Researcher: The target is a Cupin 2 conserved barrel domain-containing protein from Nitrososphaerota incertae sedis.

Target sequence: MELIYEKESTDARGKILFLSYGQKRINIVEIKKGFSRGGHYHDFDTIHYILSGTIEYREKDIMTAKEQVRTVTAPDIIRIPAMAAHLLTAIDDTIFAEEMSQNYTATEYPEYRKIVTEKMT

Starting minibinder: MSEEEKEKYGSLLDHLLGIAKAMFNTKDVRKLKRKIRKAKKALKKAKTEKEYLKAGKKIDDVAKFFIEILQ

Modeller: All structures and binding effects discussed here are computed rather than measured.

Researcher: What do M1E and D60L do to the starting binder?

Modeller: Their predicted effect is negative, so the start remains the reference, the best design so far. Binder Met1 only grazes the target, but Asp60 in helix 3 hydrogen-bonds to the backbone of target Glu2 and Leu3. Leucine's side chain cannot do that, a possible explanation, although the changes come together and the new pose is uncertain.

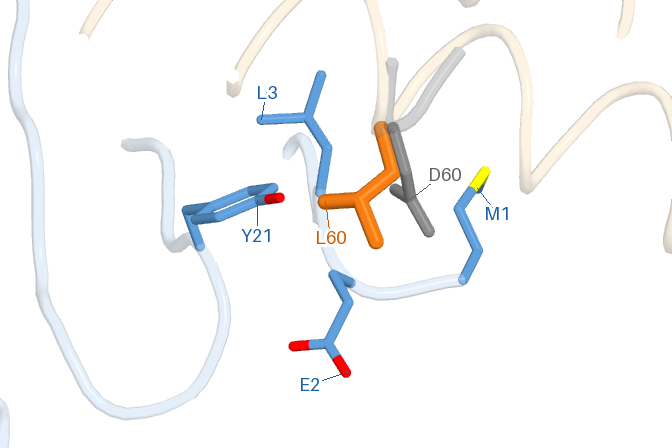
D60L is overlaid on the earlier pose, with the old side chain gray, the new one orange, and target Met1, Glu2, Leu3 and Tyr21 blue. Throughout, dashed lines are the polar contacts of just the one model drawn; the text follows the consensus of the predictions, so the two can differ.

Researcher: How about L12W with M23Y?

Modeller: The prediction is negative. Binder Leu12 in helix 1 rests against target Tyr5 and Leu19, and loop residue Met23 against target Leu51. Bulky aromatics may not fit there, but the design has no reliable pose to show it.

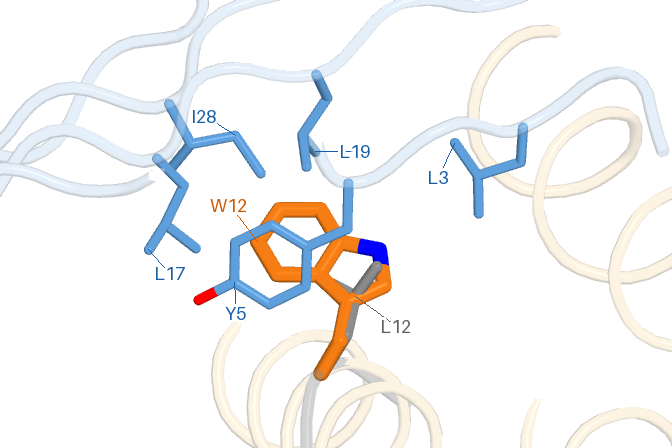
L12W is overlaid on the earlier pose near target Tyr5, Leu17 and Leu19.

Researcher: And G56M, in helix 3?

Modeller: It has a negative predicted effect. Binder Gly56 lies just within reach of target Met1, so a long side chain could crowd the interface. That is an inference, as this design cannot be placed confidently.

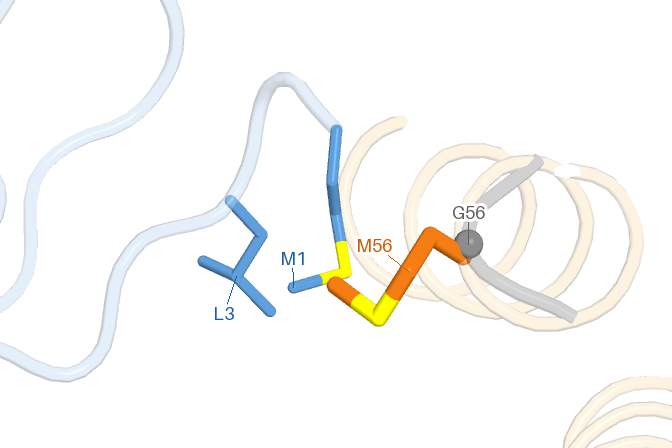
G56M is overlaid on the earlier pose beside target Met1 and Leu3.

Researcher: What follows from L12M, I19V and M23V together?

Modeller: The predicted effect is strongly positive, and this design becomes the reference. The binder shifts: its residue 12 leaves target Tyr5 and Leu19 for Tyr49, Leu51 and Ala97, while its residue 19 moves from target Ile28 and Leu51 to Leu3 and Leu19. Binder residue 23 loses target Leu51 and has no stable partner. Flexible methionine and smaller valines may let the binder settle differently on these hydrophobic strands, but no single change can take the credit.

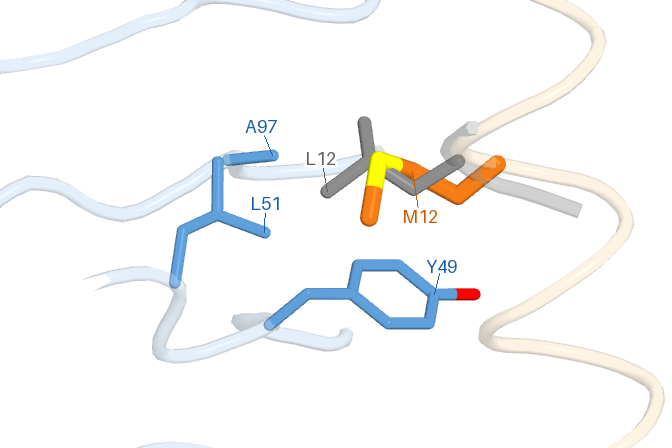
L12M appears with target Tyr49, Leu51 and Ala97, the old binder overlaid on the new pose.

Researcher: On that reference, what does M1V do?

Modeller: Its predicted effect is strongly negative. The binder's terminal methionine brushes target Pro75, Asp76 and Ile77, and valine still brushes the first two. These faint contacts do not explain so large a drop.

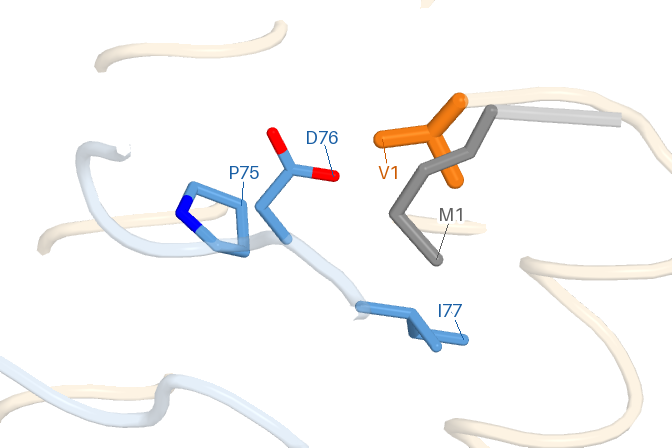
M1V is shown beside target Pro75, Asp76 and Ile77.

Researcher: What about K8I, in helix 1?

Modeller: This is positive in the prediction and is carried forward. Binder Lys8 lies against target Arg79, bringing like charges together, whereas isoleucine meets target Tyr49. Trading repulsion for hydrophobic contact probably helps. Elsewhere, binder His15 gains a hydrogen bond to target Glu99, and binder Val23 and Lys64 reach target Tyr5 and Ile95, respectively.

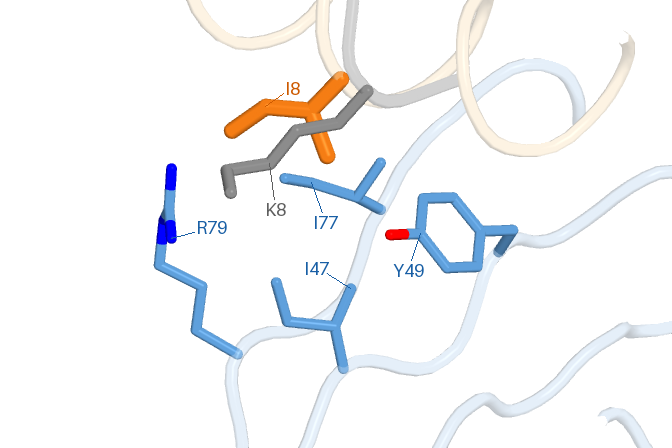
K8I is shown among target Ile47, Tyr49, Ile77 and Arg79.

Researcher: How do H15N and F24P fare?

Modeller: A positive predicted effect makes this the new reference. In helix 1, His15 hydrogen-bonds to target Tyr21 and Glu99 and touches Ile26. Asparagine keeps Glu99 and Ile26 but exchanges Tyr21 for contact with target Lys24. Binder residue 24 has no lasting target contact either way, though proline might stiffen its loop. The salt bridge to target Arg79 also passes from binder Glu5 to Glu4. Either change could be responsible.

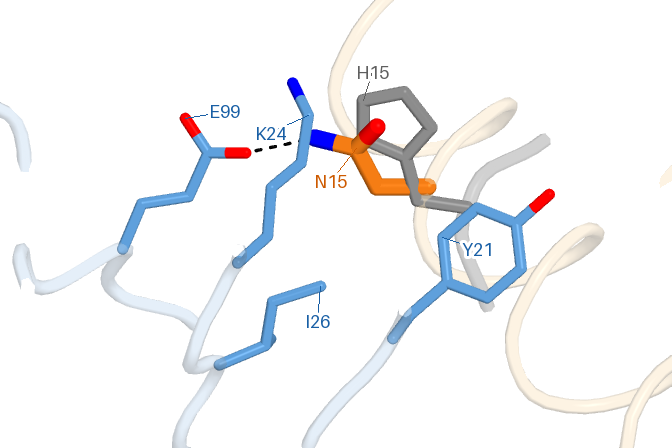
H15N is shown with target Tyr21, Lys24, Ile26 and Glu99.

Researcher: And L70R, near the binder's end?

Modeller: The predicted effect is roughly neutral, and the reference stands. Leucine contacts target Leu17, while arginine sits near the like charge of target Lys15. That lysine loses its hydrogen bond from binder Gln71 but gains contact with binder Ile67, perhaps compensating.

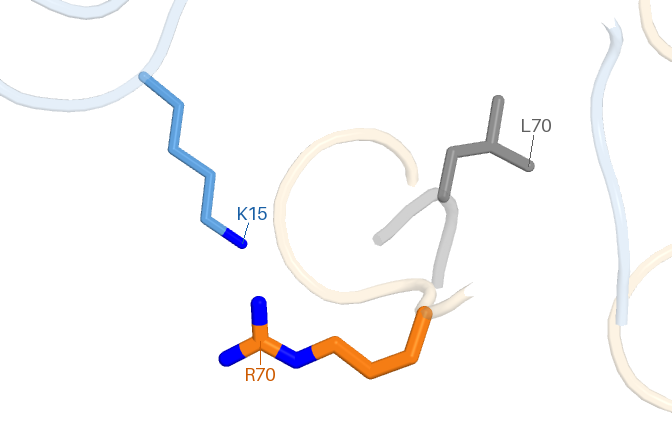
L70R appears near target Lys15, the old binder overlaid on the new pose.

Researcher: What happens with N15D?

Modeller: It comes out about neutral in the prediction, so binder Asn15 stays. Aspartate forms a salt bridge with target Lys24, but replaces the hydrogen bond to target Glu99 with a close pairing of negative charges. Attraction and repulsion plausibly cancel.

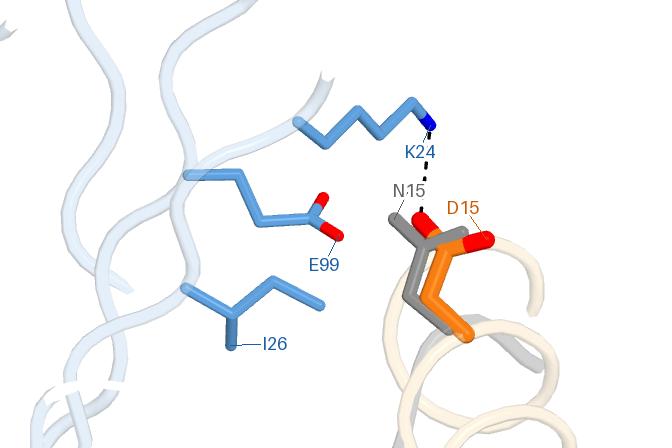
N15D is shown with target Lys24, Ile26 and Glu99.

Researcher: What about I8L with G56A?

Modeller: Their predicted effect is essentially neutral, and neither is kept. Leucine only skims target Tyr49, where isoleucine makes firmer contact, while alanine fills out toward target Pro75. A small loss may offset a small gain.

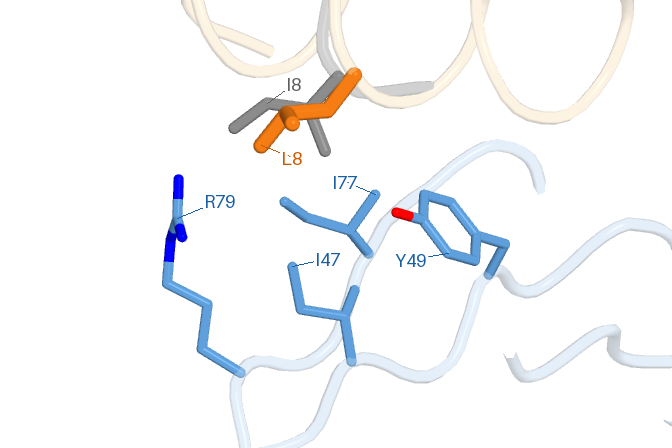
I8L is shown among target Ile47, Tyr49, Ile77 and Arg79.

Researcher: And I59V, A63S and Q71G?

Modeller: The prediction is near neutral, leaving the reference unchanged. In helix 3, Val59 keeps target Leu51 but loses Pro75, and Ser63 meets target Leu51 and Ile95 as alanine does. The terminal glycine gives up glutamine's hydrogen bond to target Lys15. Preserving the contacts around target Leu51 may be what makes this tolerable.

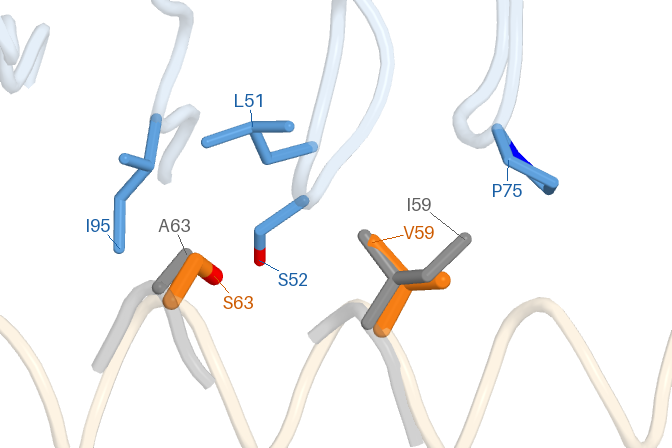
A63S and I59V are shown with target Leu51, Ser52, Pro75 and Ile95.

Researcher: What does F66K do in helix 3?

Modeller: A strongly negative effect is predicted. Phenylalanine covers target Leu19 and Ile28, whereas lysine finds no steady partner, and binder Ile67 also loses target Leu17. A charged side chain seems poorly suited to this nonpolar patch.

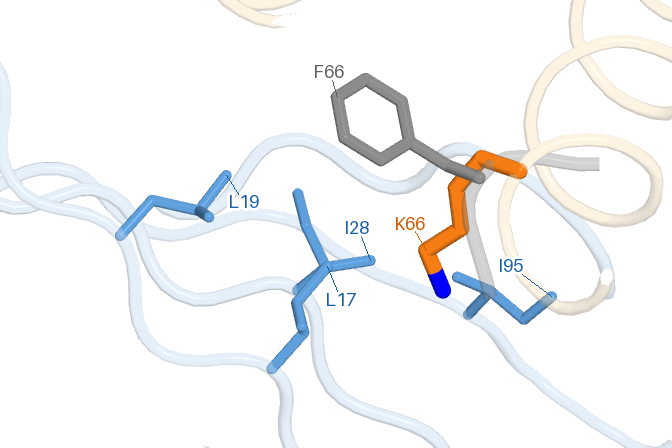
F66K is shown with target Leu17, Leu19, Ile28 and Ile95.

Researcher: How about Y52G, in the same helix?

Modeller: The predicted effect is negative. Tyrosine only grazes target Pro75 and glycine has no stable contact, so the interface explains little. Glycine's flexibility may weaken the helix.

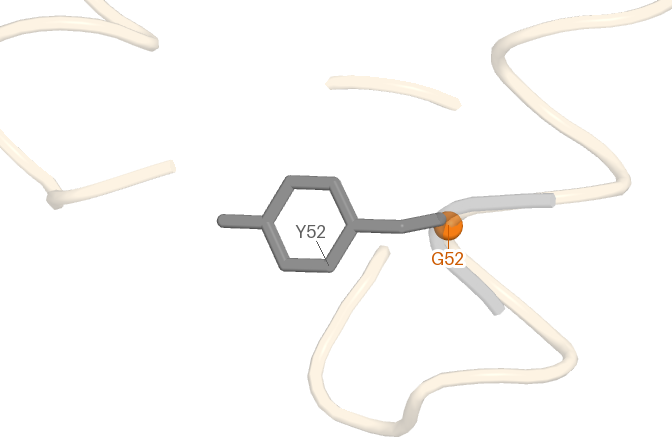
Y52G is shown with no target residue close enough to draw.

Researcher: What comes of Y9N, L16V and G18D, all in helix 1?

Modeller: Together they are strongly negative in the prediction, with no dependable pose. Binder Tyr9 spans target Tyr49 to Leu51 and Pro75 to Ile77, and hydrogen-bonds to the backbone of target Ile50. Asparagine is probably too small to replace it. However, binder Leu16 contacts target Ile28, and binder Gly18 lies near target Tyr21, so the other changes may contribute.

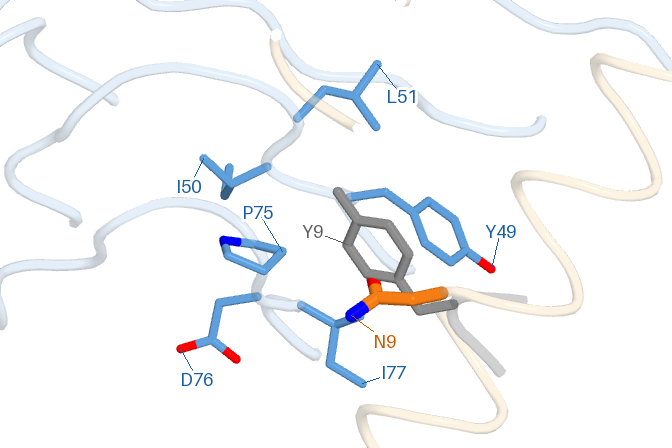
Y9N is overlaid on the earlier pose among target Tyr49, Ile50, Leu51 and Pro75.

Researcher: And L16I alone?

Modeller: Its predicted effect is strongly negative. Leucine sits against target Ile28, while isoleucine only brushes it and target Leu17 and Leu19. The binder moves, and its Glu4 loses the salt bridge to target Arg79. Branching next to the backbone may suit this helical site poorly.

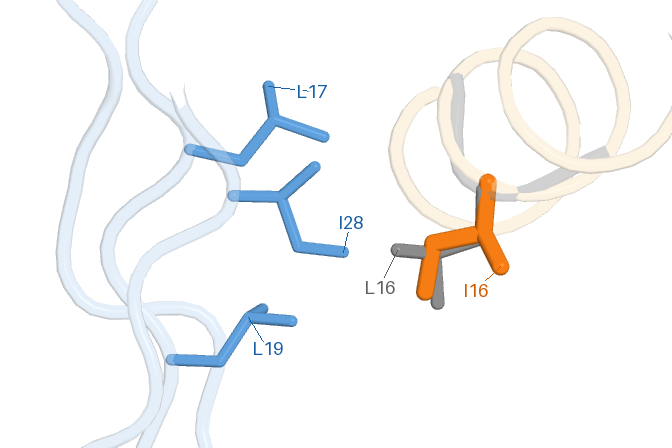
L16I appears with target Leu17, Leu19 and Ile28, the old binder overlaid on the new pose.

Researcher: What about E5D with G56A?

Modeller: The predicted effect is close to neutral, so neither is kept. In helix 1, Asp5 adds a salt bridge to target Arg79 but, like glutamate, touches target Ile77 and sits near negatively charged Asp76. Binder Ala56 again reaches target Pro75. The added contacts bring no clear benefit.

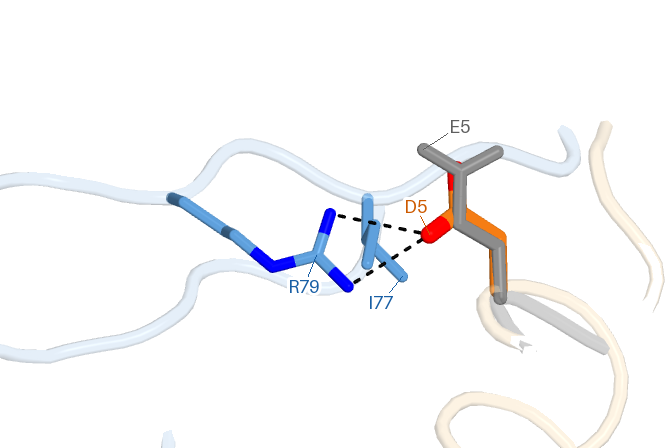
E5D is shown beside target Ile77 and Arg79.

Researcher: Which design is best overall?

Modeller: The one carrying K8I, L12M, H15N, I19V, M23V and F24P. Their combined predicted effect is strongly positive relative to the start, and the interface is modelled confidently.

Its sequence: MSEEEKEIYGSMLDNLLGVAKAVPNTKDVRKLKRKIRKAKKALKKAKTEKEYLKAGKKIDDVAKFFIEILQ

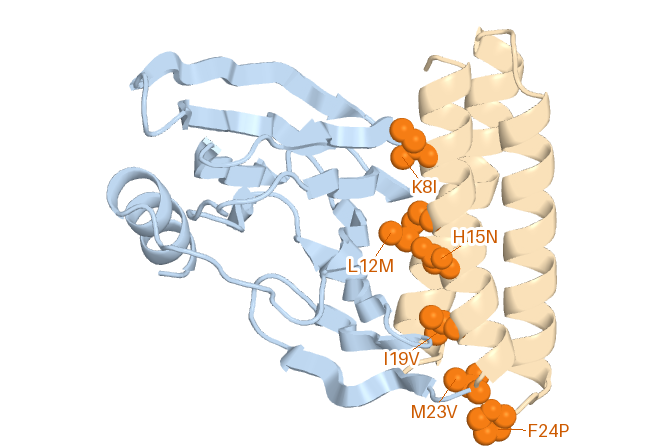
The whole complex shows the target in pale blue and the binder in pale orange, with changed side chains as orange spheres.

Researcher: What does this target want from a binder?

Modeller: The predictions favor hydrophobic coverage of its strands. Binder Ile8, aromatic Tyr9 and flexible Met12 gather around target Tyr49, while binder Leu16, Val19, Phe66 and Ile67 cover target Leu17, Leu19 and Ile28. Binder Ile59 and small Ala63 meet target Leu51, with some room for variation. Among polar contacts, binder Glu4 pairs with target Arg79, and asparagine or aspartate suits binder position 15, between target Lys24 and Glu99.

On the binder, the predictions disfavor lysine at 8 or 66, isoleucine at 16 and a long side chain at 56. They also favor keeping binder Met1 and Tyr52, despite their faint contacts.